Mutations at the interface of a minibinder and a predicted ester cyclase

The starting design is a helical minibinder of 66 residues that lies against a predicted bacterial ester cyclase, using its second and third helices and the loop between them.

Target sequence: MSEFISPDDTRYDERARALVRIGREAIAVADDEKLDAYFADDFVFHGPDGDMTYPQLKSFFAAMRAAFEGFSCERRTIVSEGDHIASHTSMSGRFTAPFEASPIGTIAPTGKPMRLELINIFRYHENGQLAEEWVQYDNVGFLRQLGVDLTKAH

Starting binder sequence: SERLEIYRSMDPDDQEFFLSAYRSFLPFRAKFGASAGGDDDEEALEEAAFRFAMRLLRYRYILLNQ

On the binder's second helix, Phe25 and Phe28 rest on the target loop around Pro103, while Phe32 meets the target's Ser59, Phe60 and Ala101. The binder's Gly33 and Ala34 then make backbone hydrogen bonds to target Gln56. On the third helix, Phe52 lies against target Pro103 and Ile104, and the stretch from Arg55 to Leu64 follows the target surface from Asp138 to Thr151.

All structures and binding effects described here are computed estimates that await experimental confirmation. Each trial mutates the best design so far, called the parent.

Trial 1 makes F52K. For this variant, predicted affinity relative to the parent falls sharply. The binder's Phe52 covers target Pro103 and Ile104, whereas the lysine variant has no reliable pose. Replacing a broad nonpolar ring with a flexible, charged chain plausibly removes support that the starting design needs. The parent stays.

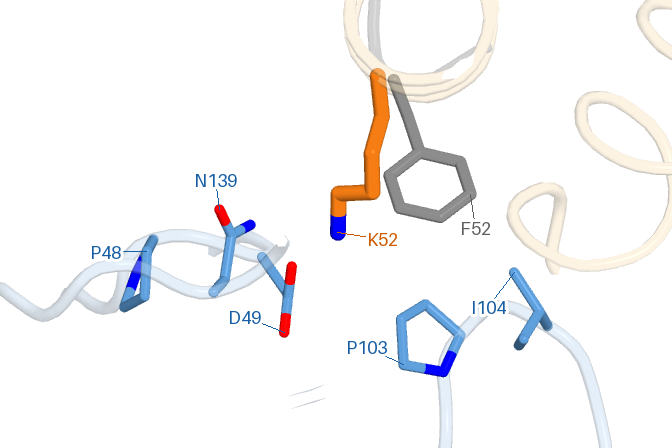
F52K superimposed on the parent's pose near target Asp49, Pro103 and Ile104, with the old side chain gray, the new one orange and target residues blue. Throughout, dashed lines are the polar contacts of just the one model drawn; the text counts only contacts that most of the models share.

Trial 2 makes A21I/G33S. After these mutations, the binder is predicted to bind far more loosely. In the parent, Ala21 has no lasting contact with the target, and the backbone of Gly33 bonds to target Gln56. The variant cannot be placed with confidence, and the old contacts do not explain why. Neither mutation is kept.

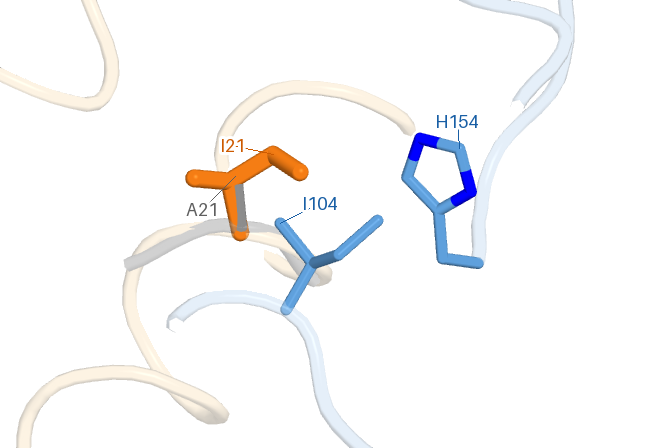
A21I superimposed on the parent's pose near target Ile104 and His154.

Trial 3 makes F25H, which seems to enhance affinity in the model. Like the phenylalanine, the binder's His25 lies against target Pro103 and hydrogen-bonds to its backbone. Elsewhere, binder Ser20 gains packing against target His154, and binder Phe32 against target Gln56. A smaller, more polar ring may suit a site that combines a proline surface with exposed backbone. This variant becomes the parent.

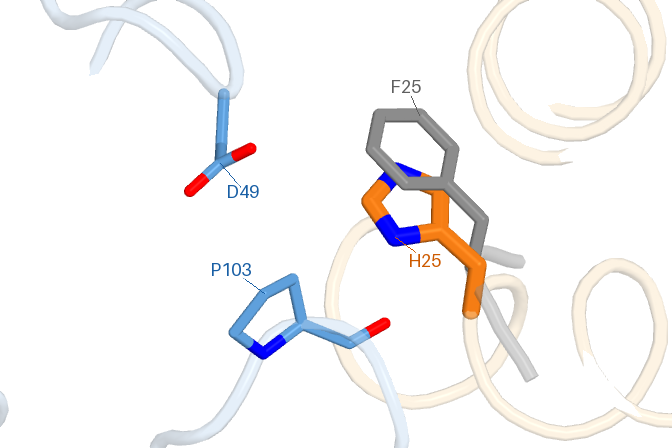
F25H beside target Asp49 and Pro103.

Trial 4 makes R29K/L63K. With this pair, the binder is predicted to hold the target much less firmly. The parent's Arg29 bonds to the backbone of target Asp49, and its Leu63 rests on target Arg144, Leu150 and Thr151. No dependable pose emerges for the variant. Lysine at 63 would bring a positive charge near the target's Arg144, a plausible penalty, although the two mutations cannot be judged separately. Both are dropped.

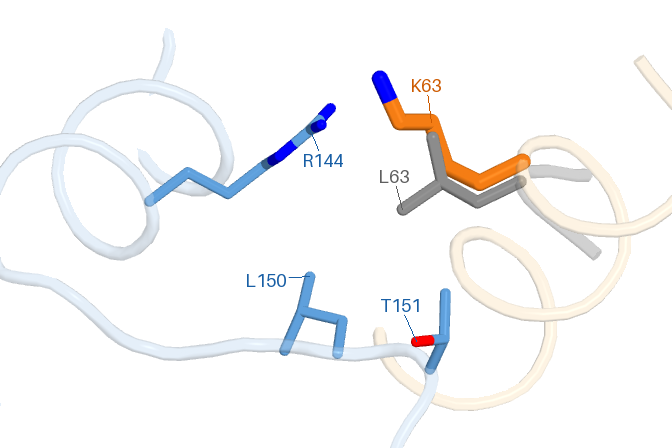
L63K superimposed on the parent's pose near target Arg144, Leu150 and Thr151.

Trial 5 makes H25E. For this variant, computed affinity falls far below the parent's. The binder's His25 both touches and bonds to target Pro103, while glutamate leaves the binding mode uncertain. It has no ring to lay on the proline, cannot donate a hydrogen bond from its charged side chain, and may be repelled by nearby target Asp49. Histidine stays.

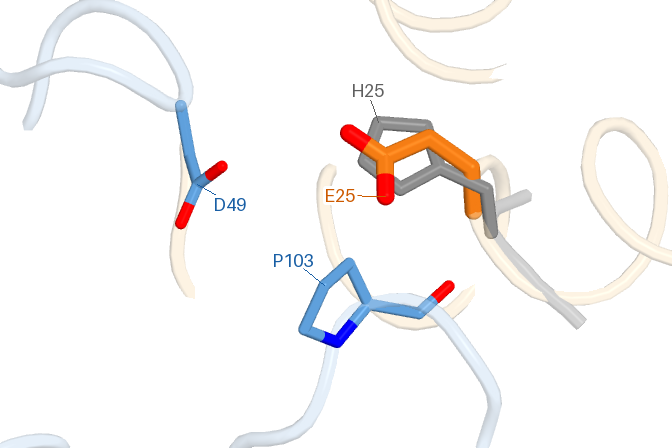
H25E near target Asp49 and Pro103.

Trial 6 makes F32E/R60M. After this change, the binder is expected to bind much more loosely. The parent's Phe32 nestles among target Met52, Gln56, Ser59, Phe60 and Ala101, and its Arg60 bonds to the backbone of target Thr151. The variant finds no convincing placement. Burying a carboxylate in a largely nonpolar site should be costly, and methionine lacks arginine's hydrogen-bond donors, so either could be responsible. The parent is unchanged.

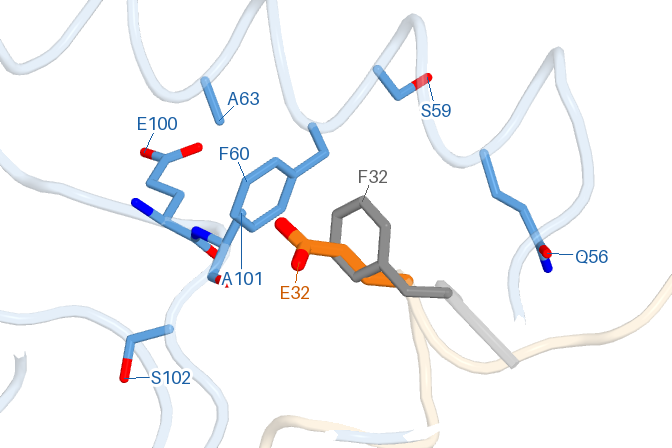
F32E superimposed on the parent's pose near target Gln56, Ser59, Phe60 and Ala101.

Trial 7 makes R60K/L63N/L64I, which seems to diminish predicted affinity. The binder's Lys60 still touches target Thr151, but loses arginine's backbone hydrogen bond and its contact with target Leu150. Binder Asn63 exchanges leucine's packing for a hydrogen bond to target Arg144, and Ile64 meets target Thr151 as leucine did. The looser grip around target Leu150 and Thr151 may outweigh the new bond. None of these mutations is carried forward.

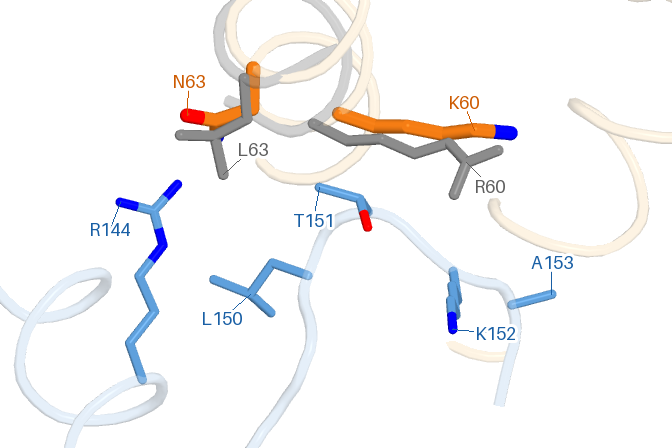
R60K and L63N near target Arg144, Leu150 and Thr151.

Trial 8 makes A21I/G33S, now on the parent carrying His25. With these mutations, the binder is expected to hold the target more firmly. Its Ile21 reaches target Ile104, where alanine made no steady contact, and Ser33 preserves the backbone bond to target Gln56. The added nonpolar contact is an attractive explanation, though neither mutation is tested alone. The same pair fared very poorly in trial 2, so its effect appears to depend on the rest of the binder. The variant becomes the parent.

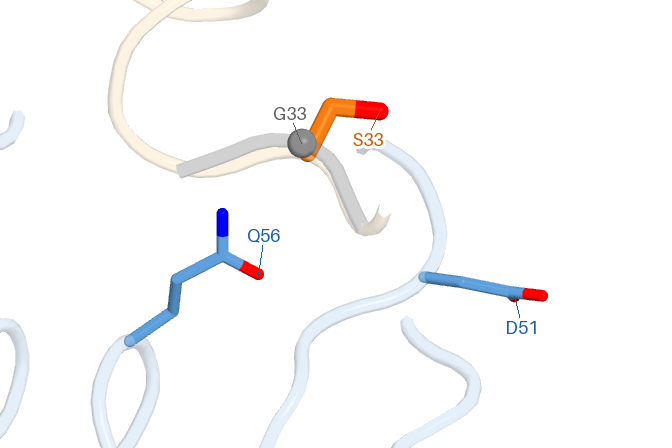
G33S beside target Asp51 and Gln56.

Trial 9 makes S33L/L64H. For this variant, predicted affinity stays about level. The binder's Leu33 keeps the bond to target Gln56 and adds packing on target Asp49, Gly50 and Met52. Binder His64 remains against target Thr151 and gains a bond to its backbone. However, binder Lys31 loses its backbone bond to target Gln56, and binder Phe32 loses contact with target Met52. Gains and losses may cancel, and the parent is retained.

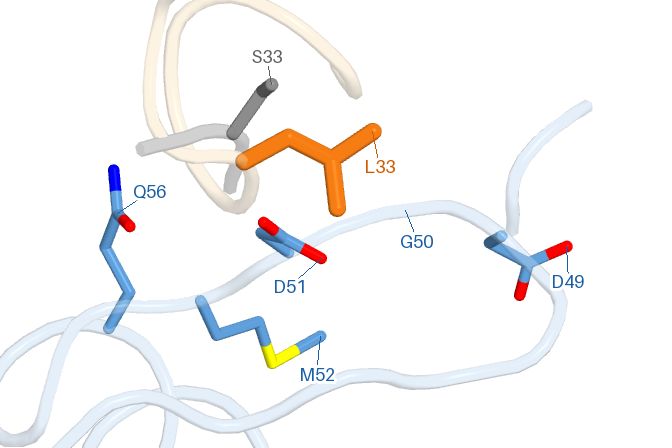
S33L near target Asp49, Gly50, Met52 and Gln56.

Trial 10 makes F28W/S33Y. After these mutations, the binder is predicted to bind more loosely. Its Trp28 keeps phenylalanine's contacts with target Asp49, Ser102 and Pro103 but not Ala101. Binder Tyr33 loses the bond to target Gln56 and makes no stable contact in return. The binder's Ser24, His25 and Phe32 each lose a contact too, suggesting that the two larger rings together unsettle the second helix. Both are discarded.

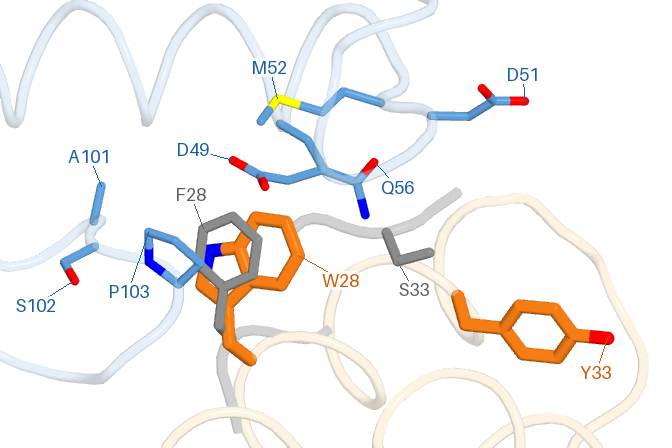
F28W and S33Y near target Asp49, Gln56, Ala101 and Pro103.

Trial 11 makes F32R, which seems to diminish modelled affinity severely. Of phenylalanine's partners on the target, arginine keeps Met52 and loses Ser59, Phe60 and Ala101. Binder Phe28 also leaves target Ala101, and the backbone bonds from binder Ser33 to target Gln56 and from binder Ala34 to target Asp51 disappear. This single mutation suggests that the ring at 32 both fills a nonpolar site and positions the following loop. Phenylalanine stays.

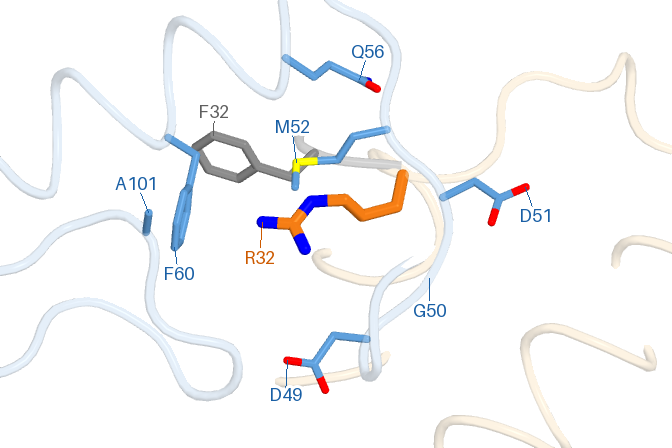
F32R near target Asp51, Met52, Gln56, Phe60 and Ala101.

Trial 12 makes S24A/L64M. With this pair, the binder is predicted to hold the target about as firmly. Its Ala24 still touches target Ile104, though serine's hydrogen bond to that residue's backbone is gone. Binder Met64 takes over leucine's contact with target Thr151, and binder Arg60 gains a bond to the backbone of target Lys152. The serine bond thus looks dispensable in this setting. The parent stays.

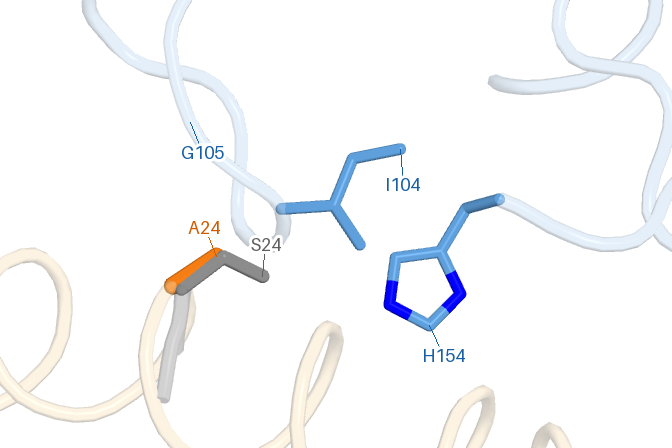
S24A near target Ile104, Gly105 and His154.

Trial 13 makes R23E/F28Y/S35L. For this variant, expected affinity falls steeply. The parent's Arg23 and Ser35 have no persistent target contacts, whereas its Phe28 sits against target Asp49, Ala101, Ser102 and Pro103. The variant has no trustworthy pose. Tyrosine's hydroxyl may fit this site poorly, but the other mutations could also affect the binder's shape or charge balance. All are dropped.

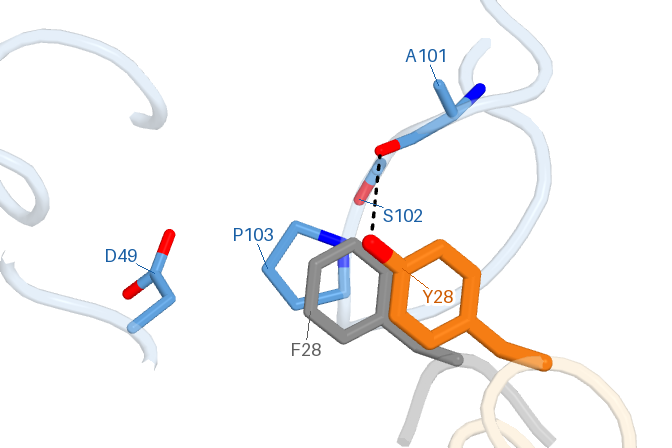
F28Y near target Asp49, Ala101, Ser102 and Pro103.

Trial 14 makes F28W/F52K. After these mutations, the binder is expected to bind much as before. Its Trp28 trades packing on target Ala101 for a hydrogen bond to that residue's backbone. Binder Lys52 leaves target Ile104 but keeps Pro103 and forms a salt bridge with target Asp49, which binder His25 now touches as well. F52K was very damaging in trial 1; here Trp28, or the mutations inherited since, may compensate. With no clear gain, the parent is retained.

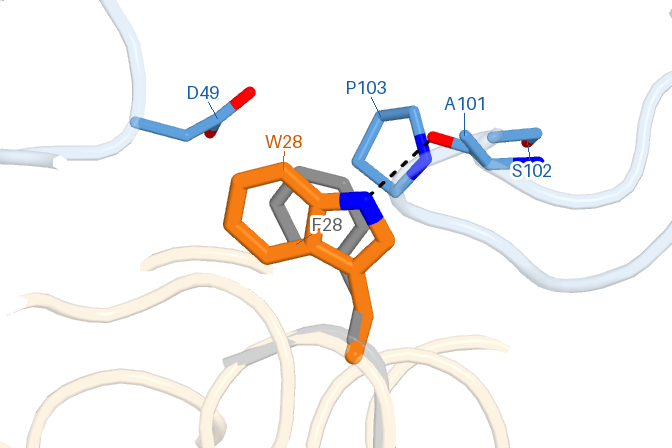
F28W near target Asp49, Ala101, Ser102 and Pro103.

Trial 15 makes R60L, which seems to diminish computed affinity greatly. The binder's Arg60 lies along target Leu150 and Thr151 and hydrogen-bonds to the backbone of both, while the leucine variant cannot be positioned reliably. Leucine is shorter and has no side-chain donors, so arginine's reach and bonding probably both matter, in keeping with the poor showing of the variants carrying methionine or lysine here. Arginine stays.

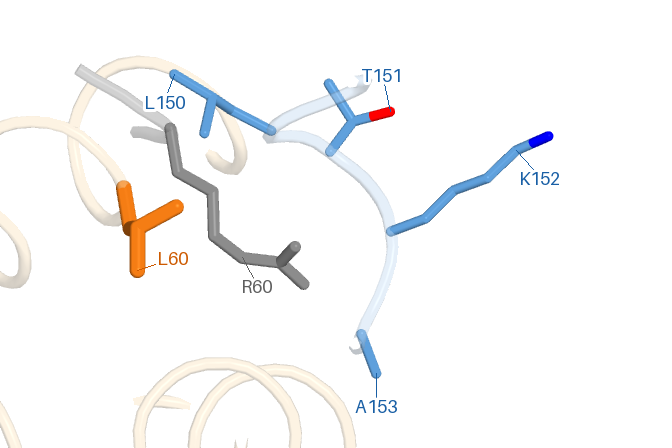
R60L superimposed on the parent's pose near target Leu150, Thr151 and Lys152.

Trial 16 makes S24A/R29L/L63E. With these mutations, the binder is predicted to hold the target more firmly. Its Ala24 again keeps contact with target Ile104 without serine's hydrogen bond, and Leu29 only grazes target Asp49, to whose backbone arginine had bonded. Binder Glu63 stays against target Leu150, gives up Thr151 and forms a salt bridge with target Arg144, despite the like charge of nearby target Asp149. The salt bridge is a plausible source of the gain, although no variant isolates it. All three mutations are kept.

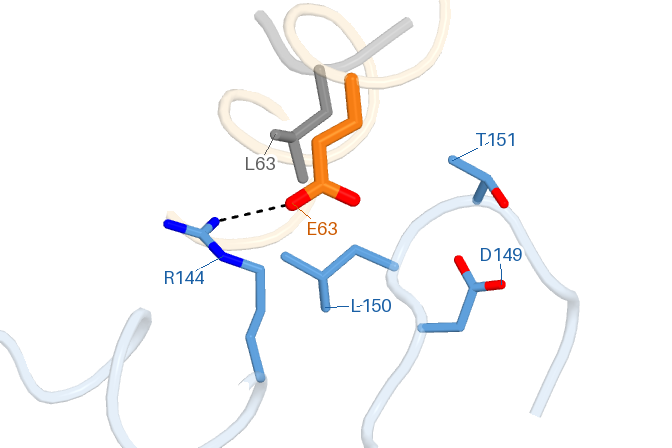
L63E near target Arg144, Asp149, Leu150 and Thr151.

The best design overall carries A21I/S24A/F25H/R29L/G33S/L63E. It is predicted to bind far better than the starting design, and its interface is modelled with confidence.

Final binder sequence: SERLEIYRSMDPDDQEFFLSIYRAHLPFLAKFSASAGGDDDEEALEEAAFRFAMRLLRYRYIELNQ

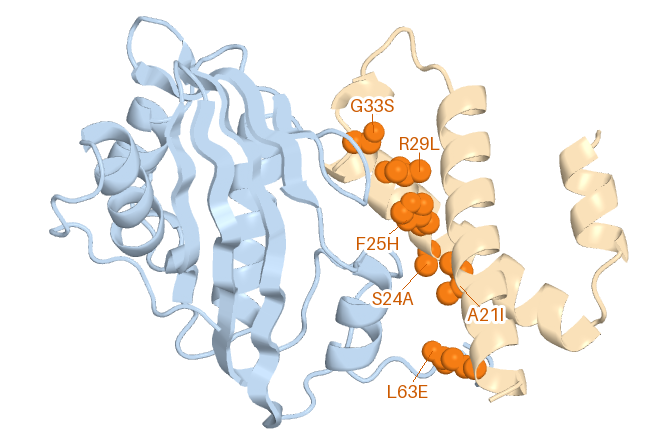
The final complex, with the target pale blue, the binder pale orange and the side chains that differ from the start as orange spheres.

The predictions favor a binder with phenylalanine at 32, seated against target Met52, Phe60 and Ala101, and arginine at 60, bonding to the backbone of target Leu150 and Thr151. Around target Pro103 and Ile104, they favor histidine at binder position 25, phenylalanine at 28 and 52, isoleucine at 21 and a small residue at 24. Tryptophan at 28 and lysine at 52 are tolerated together, but fare worse in the other settings tried. The binder's loop at 33 and 34 should keep its backbone bonds to target Asp51 and Gln56. Opposite target Arg144, glutamate at binder position 63 is favored, on the evidence of a combined change, while position 64 appears permissive.

The clearest things to avoid in the binder are a charged side chain at 32, an acid at 25 and a nonpolar replacement for Arg60. Lysine at 63 and tyrosine at 28 or 33 are also suspect, though each is seen only alongside other mutations.